The starting design is an 83-residue minibinder that lays its first helix across homoserine kinase from Dictyoglomus, supported by a loop and a second helix.

Target: MRYLIKVPATSANLGPGFDTIGICWDLYLRIDIELNSLEKRILNNNKEEIKKNDLFLQSLAYTLDYLRFKEDLKYTIKIESEIPIGKGLGSSAAAILGGIFTAEIIANKKLEKFEKIKIALNFENHIDNLSACLEGGVVICLKNENEIFFSKLPVYSNIYGVIFIPKYTLSTESARKILPQNYPKEDVIFNLQKLSFLITGLIKGDEALIDMGMDDKIHQPYRFKLVKEYNTLKEELKKFNKKLVLSGAGPSLITLTFSYKKALEILKNLENNLKNKIDGKLMVLKVNNEGIKIENL

Starting binder: GLSYDEERRRRRLLAYIRFIIAFFSSNRDITKDFARNNFDFFKELYEEFKDDPELEPERKEFKKFLDDMEDVIKEDDDDDDDR

Co-folded model of the target and the binder:
Amino acid sequence: MRYLIKVPATSANLGPGFDTIGICWDLYLRIDIELNSLEKRILNNNKEEIKKNDLFLQSLAYTLDYLRFKEDLKYTIKIESEIPIGKGLGSSAAAILGGIFTAEIIANKKLEKFEKIKIALNFENHIDNLSACLEGGVVICLKNENEIFFSKLPVYSNIYGVIFIPKYTLSTESARKILPQNYPKEDVIFNLQKLSFLITGLIKGDEALIDMGMDDKIHQPYRFKLVKEYNTLKEELKKFNKKLVLSGAGPSLITLTFSYKKALEILKNLENNLKNKIDGKLMVLKVNNEGIKIENL
Amino acid sequence: GLSYDEERRRRRLLAYIRFIIAFFSSNRDITKDFARNNFDFFKELYEEFKDDPELEPERKEFKKFLDDMEDVIKEDDDDDDDR
């Protein structure tokens, strides 16, 4: 039996949605699983390797133990990822959920979505990337001491992200350490207002409302100091009346549109005009409305 | 006892130890790259968990796993360079 798991990349926050919004992309961690293979093997980009702190393997191990799987089954796992590590595109959430889904296939058991999130919370503290990866589309979420909830937004339009991925990485831990512990009331109100317009714009497919809402005073003013390309890209995007936000904690940067043609125009303009001014990768991503997908091969 | 976060970490690492031991336990060879990259990490885990009651069933096998990794590293150093 052979399976392919496609685990999508995600972006959290999207400006004012700090710890509250996730969006799911058509960019994948791919996990090819052959049960009853000749040997137990785990290959990462065609190399046989097991890294000491690998989140996929730790998540797989934990979930197999949770399922009380004790059989000596031989399997071959091949992992190939399009999702860059440490760039704010949900690489850790993808690895964690990939391990959980792989464990389900190996153990021939199925966990409820809520159970998967609870297992994943042994490895992450926030559910925005996790829930978006699991559900697809655009997800709102809450997590407090005793409650976990997430809900997919009714988004009717295709959403495209033009994303800039710098060559350097930024850990989520580092990006959280620079945030203040206290905020002026005015900044909190600003974010509530911006979040309301962002959500309404996403639901209505209204680009002007999205751009009105894609702003933030809770994390971005502090985190943009860590992203040297921000001002250059922001200035160029003024030509399109587009807002630029962090993907998750960064350092990747995103602008959103409902038009594939407009996304390509923005991409081309940034490539042509900023060719020698920024160092990194530009791409257009489309929202994935399905989330994680398993295919029998 | 342990804090909530310390217990979460403990459970993750115990599961990972069991998985790695099972993955390599039978006739699967430990590669040079795995041993060189992972020996210190698992040695530290062994020292941390060697007296943990939940690891008791696997404790001897975990020690054997460490010894096998160390042997691969020593064998590689003796054969060194051209291969």

Binder Phe19 rests among target Ile42, Leu60, Ala61 and Leu64, flanked along its helix by Tyr16 and Phe23. Binder Arg18 and Arg28 form salt bridges with target Asp65 and Glu48, respectively. All structures and outcomes here come from computational prediction, not measurement. Mutations always refer to the binder, and each candidate modifies the current lead, initially this design.

## Candidate 1

Q: Would R8I+R11F+A15M+R28A disrupt binding to the target?

A: Yes, predicted binding is severely disrupted. No reliable pose emerges. Ala28 cannot keep the salt bridge to target Glu48, which may contribute, though the mutations cannot be judged separately.

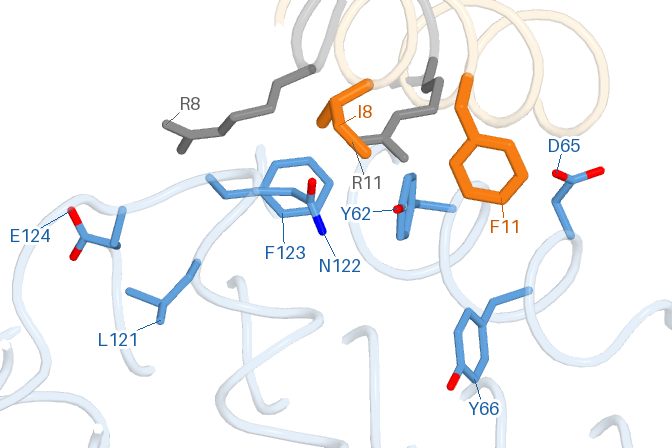
R8I+R11F overlaid on the lead's pose near target Tyr62, Leu121 and Asn122, with old side chains gray, new ones orange and target residues blue. Throughout, dashed lines are the polar contacts of just the one model drawn; the text follows the consensus of the predictions, so the two can differ.

## Candidate 2

Q: Is the R8E+R18Y+F23Q+F41D variant a weaker or stronger partner for the target?

A: Much weaker, the prediction suggests. Its placement is uncertain, but it gives up the charge facing target Asp65 and the rings against target Ile42 and Lys52, all plausible costs.

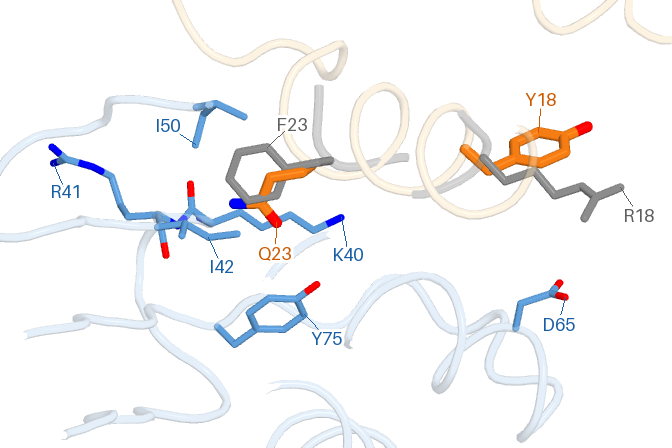
F23Q+R18Y near target Ile42, Ile50 and Asp65.

## Candidate 3

Q: Does the binder bind the target better with R8H+R12Q+Y16R+F34L?

A: No, it is predicted to bind far worse. It finds no convincing position. One possible reason is that charged Arg16 suits target Leu57 less well than an aromatic ring does.

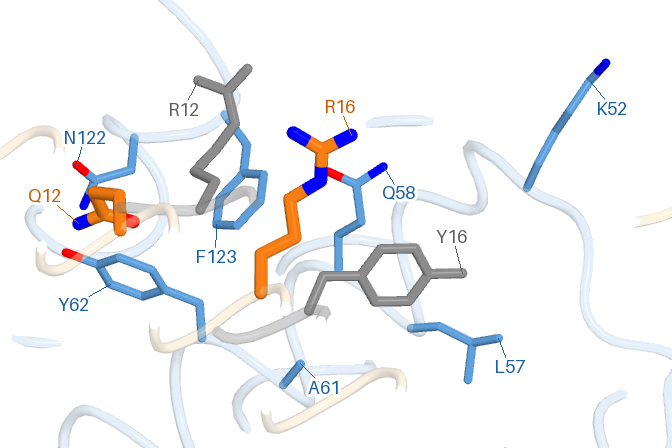
Y16R+R12Q overlaid on the lead's pose near target Leu57, Gln58 and Phe123.

## Candidate 4

Q: Is the R11M+L13N+F19Y+S26L variant predicted to be the better binder here?

A: No, predicted far worse. Without a dependable pose, the cause stays open. Tyr19 brings a hydroxyl to a hydrophobic patch, while Asn13 may destabilize the binder's helix.

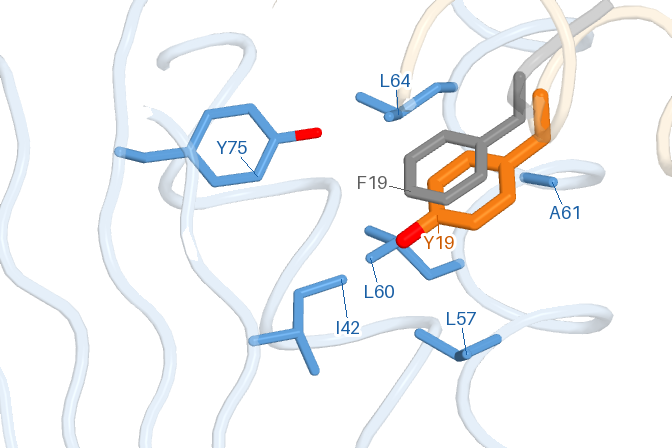
F19Y overlaid on the lead's pose among target Ile42, Leu60 and Leu64.

## Candidate 5

Q: Would Y16S+A22Q+F24L+F41L disrupt binding?

A: Yes, modelled binding suffers greatly. Binder Tyr16 lay against target Leu57 and Gln58 and hydrogen-bonded to the Lys51 backbone, whereas serine only grazes the surface. Binder Leu24 also loses hold of target Ile50. These losses seem to outweigh a new backbone hydrogen bond between binder Gln22 and target Lys40.

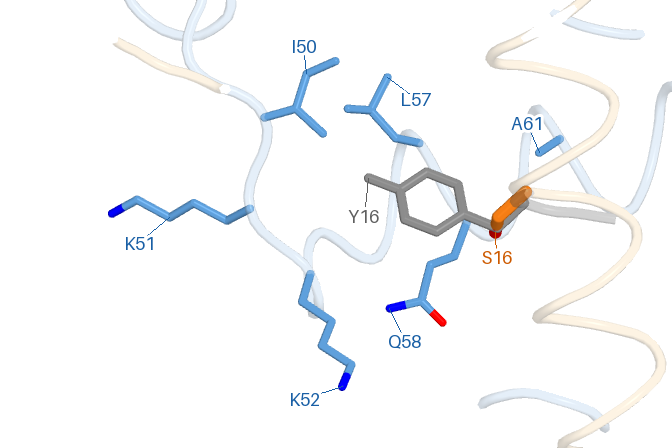
Y16S near target Lys51, Leu57 and Gln58.

## Candidate 6

Q: Does R8Y+F19Y+A22K+F24L make a weaker or stronger partner?

A: Weaker, by prediction. Binder Tyr19 keeps its hydrophobic neighbours and adds a hydrogen bond to target Tyr75, so the hydroxyl can fit. However, binder Tyr8 drops the hydrogen bond to target Leu121's backbone, and binder Arg18 loses its salt bridge, perhaps costing more than is gained.

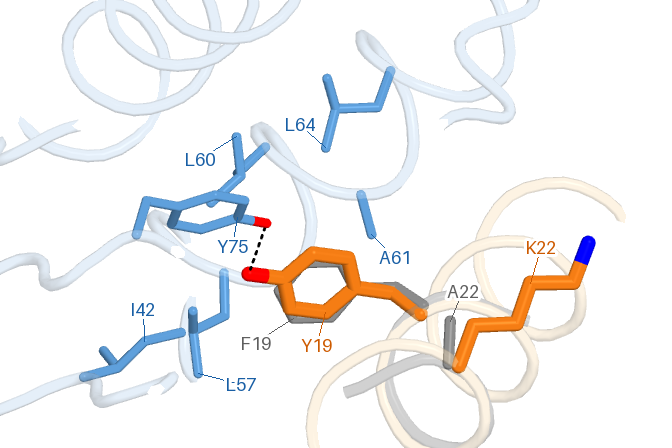
F19Y+A22K with target Ile42, Leu64 and Tyr75.

## Candidate 7

Q: Does the design bind better with Y16W+A22R+F23Y+N38Q?

A: Yes, it is expected to bind better, and it becomes the current lead. The broader ring of Trp16 keeps target Leu57 and Gln58 and reaches Ile50, though the hydrogen bond to Lys51 goes. Arg22 extends to target Lys70, which alanine did not reach. Tyr23 retains aromatic packing and adds hydrogen bonds to the target backbone at Arg41 and Tyr75. Gln38 exchanges hydrogen bonding for packing against target Ile50. Wider coverage probably helps, but no single mutation can take the credit.

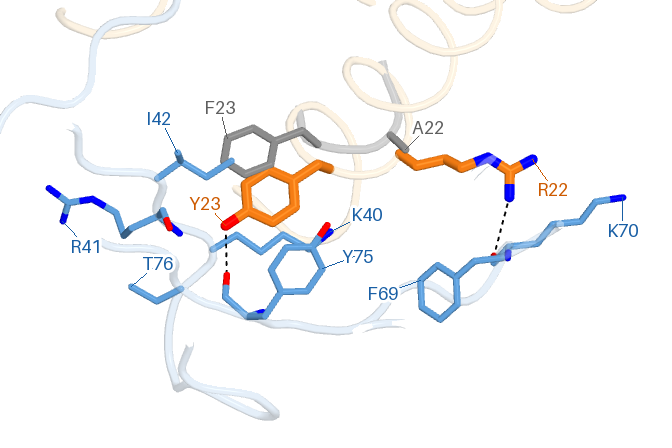
F23Y+A22R near target Lys40, Arg41, Lys70 and Tyr75.

## Candidate 8

Q: Is R8K+R12K+N37D+E58S predicted to give the better binder?

A: Yes, predicted better, so these mutations are carried forward too. Lys12 keeps arginine's contacts with target Tyr62 and Phe123 and its hydrogen bond to the Asn122 backbone. Lys8 only brushes the target, and binder Asp37 and Ser58 make no lasting contact. Binder Trp16 gains packing against target Lys51 and Lys52, while binder Tyr23 switches its hydrogen bonds to target Ile42 and Glu48. These mixed shifts do not clearly explain the gain.

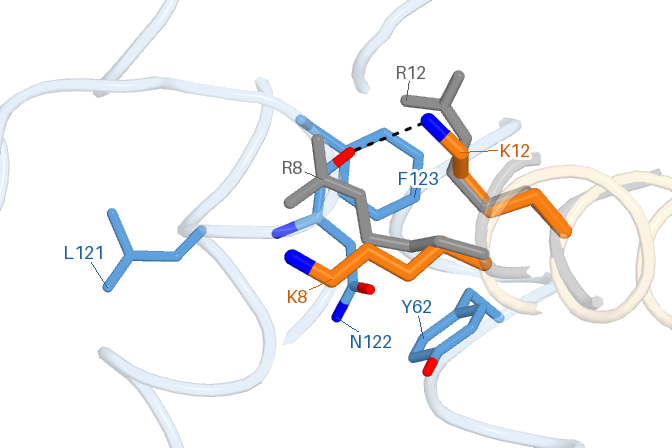
R12K+R8K near target Tyr62, Asn122 and Phe123.

## Candidate 9

Q: Would R11E+F19N+F41Q+E56D disrupt binding to the target?

A: Yes, computed binding falls sharply. No trustworthy arrangement is found. Small, polar Asn19 is probably a poor substitute for phenylalanine among target Ile42, Leu60 and Leu64.

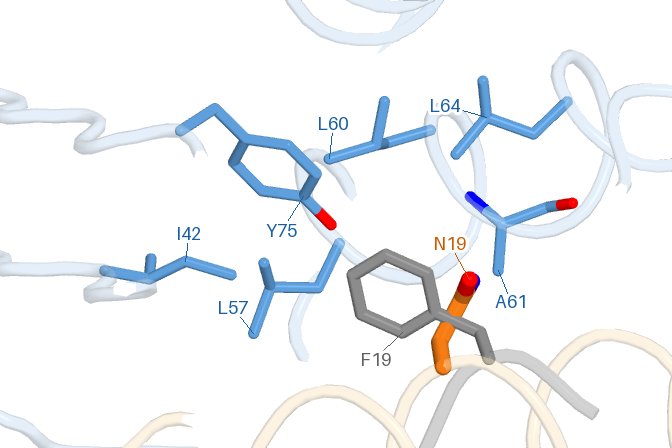
F19N overlaid on the lead's pose among target Ile42, Leu60 and Leu64.

## Candidate 10

Q: Is the R22K+F34R+Q38L+F41Y variant a weaker or stronger partner?

A: Weaker, as modelled. Lys22 shifts its hydrogen bonding from target Phe69 to Lys70 and Glu71. Arg34 trades packing against target Ile50 for a hydrogen bond to the Glu48 backbone, and Leu38 loses glutamine's bond to the Ile50 backbone. A looser grip there may be responsible.

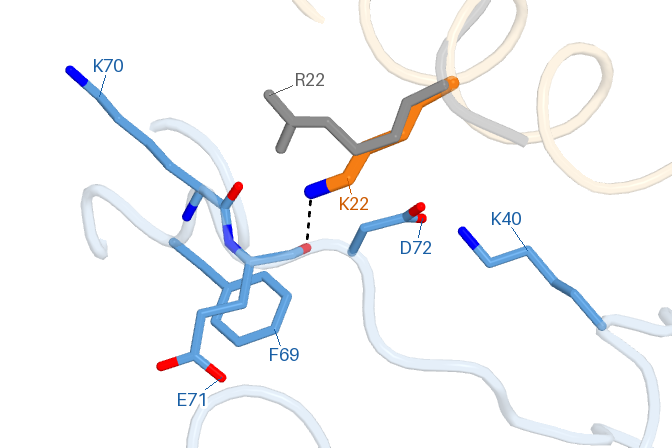
R22K near target Phe69, Lys70 and Glu71.

## Candidate 11

Q: Does the binder bind better with K8R+R11F+K12R+F19Q?

A: No, far worse in the prediction. Its position is unresolved. The restored arginines were tolerated earlier, so suspicion falls on binder Phe11 and especially Gln19, another polar replacement at the hydrophobic patch.

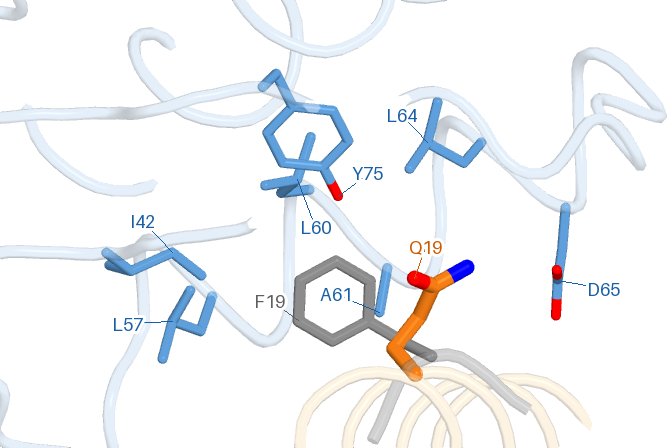
F19Q with target Ile42, Leu60, Ala61 and Leu64.

## Candidate 12

Q: Is the W16Q+Y23L+S26R+R28K variant predicted to be the better binder?

A: No, predicted much worse. No credible pose results. Removing the rings at binder positions 16 and 23 likely sacrifices broad packing, and leucine has no hydroxyl to offer target Glu48.

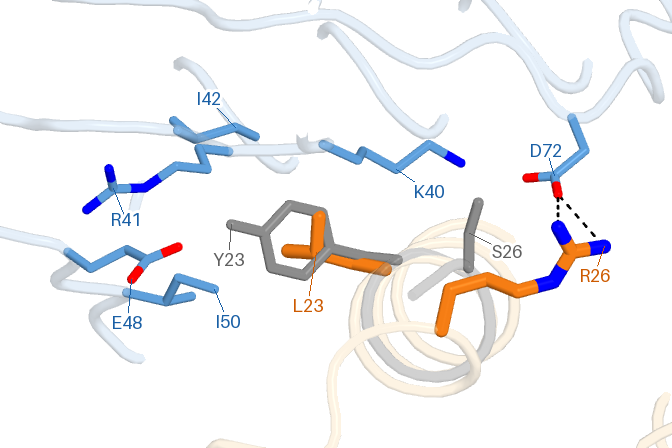
Y23L+S26R near target Ile42, Glu48 and Asp72.

## Candidate 13

Q: Would K12Y+R22Y+S26Y+R28Y disrupt binding?

A: Yes, a large loss is predicted. The binder cannot be placed reliably. Bulky tyrosines may fit poorly where flexible or small side chains sat, and Tyr28 cannot form the salt bridge to target Glu48.

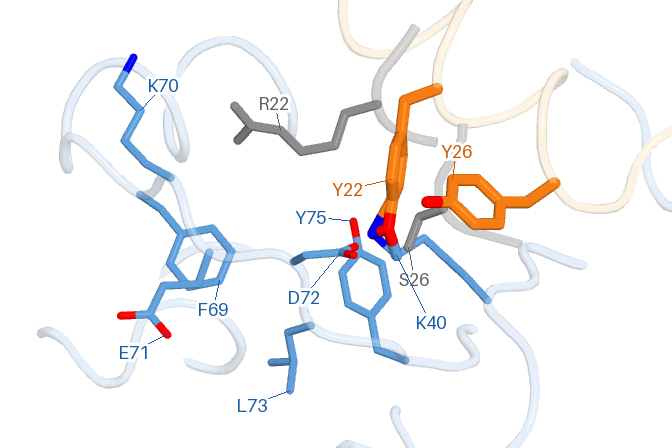
R22Y+S26Y near target Lys40, Lys70 and Asp72.

## Candidate 14

Q: Does I20E+R22Y+R28E+E56M make a weaker or stronger partner?

A: Far weaker, according to the prediction. Glu28 leaves the interface, plausibly repelled by target Glu48, arginine's former partner. Neutral Met56 loses the salt bridge to target Lys70, and Tyr22 lets go of target Phe69 and Lys70. Glu20 gives up a faint contact with target Ile50.

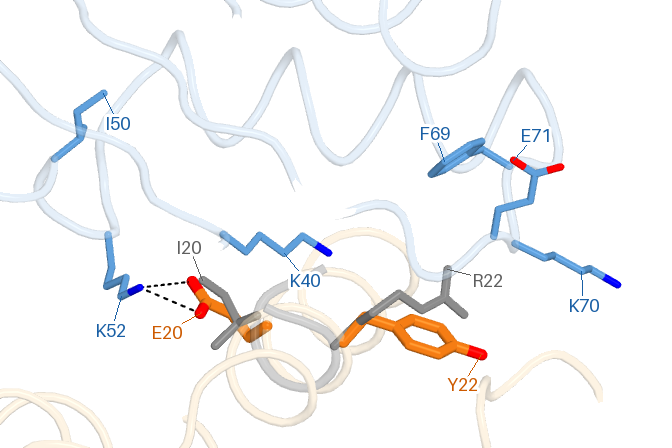
R22Y+I20E near target Lys40, Ile50 and Lys70.

## Candidate 15

Q: Does the design bind better with A15F+R22E+Y23E+N27E?

A: No, it is expected to bind far worse. With no settled pose, explanations are tentative. Phe15 may crowd target Tyr62, while the new glutamates bring negative charge near target Glu48 and Asp72.

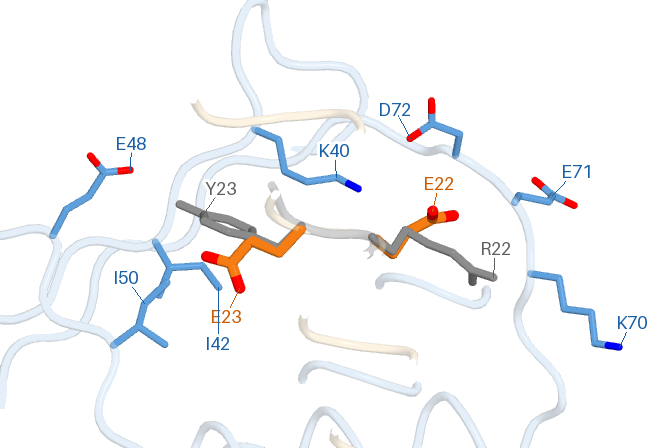
Y23E+R22E overlaid on the lead's pose near target Glu48, Lys70 and Asp72.

## What the target wants

The best design overall is candidate 8, carrying Y16W+A22R+F23Y+N38Q and R8K+R12K+N37D+E58S. It is predicted to bind far better than the start, with a confidently modelled interface.

Final binder: GLSYDEEKRRRKLLAWIRFIIRYFSSNRDITKDFARDQFDFFKELYEEFKDDPELEPSRKEFKKFLDDMEDVIKEDDDDDDDR

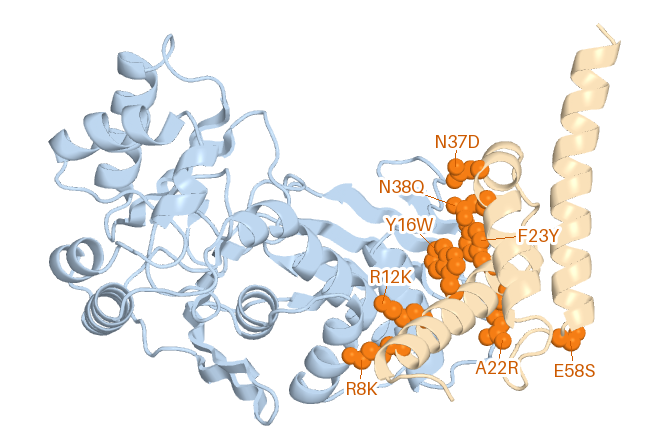
The final complex, with the target pale blue, the binder pale orange and side chains that differ from the start as orange spheres.

Because mutations came in groups, preferences at single positions are inferences. The predictions favor an aromatic stripe along the binder's first helix: Phe19 in the target's Ile42, Leu60, Ala61 and Leu64 patch, Trp16 across target Ile50 and Leu57, and Tyr23 both packing and hydrogen-bonding near target Ile42 and Glu48.

Around that stripe they favor complementary charges, with binder Arg18, Arg28 and Glu56 facing target Asp65, Glu48 and Lys70, respectively. Long, basic side chains suit binder positions 12 and 22, small ones suit 15 and 26, and binder Phe34 and Gln38 hold target Ile50. The predictions disfavor combinations that replace the central rings with small or nonaromatic polar residues, break the salt bridges, enlarge the small positions or put acids at binder positions 22, 23 and 28.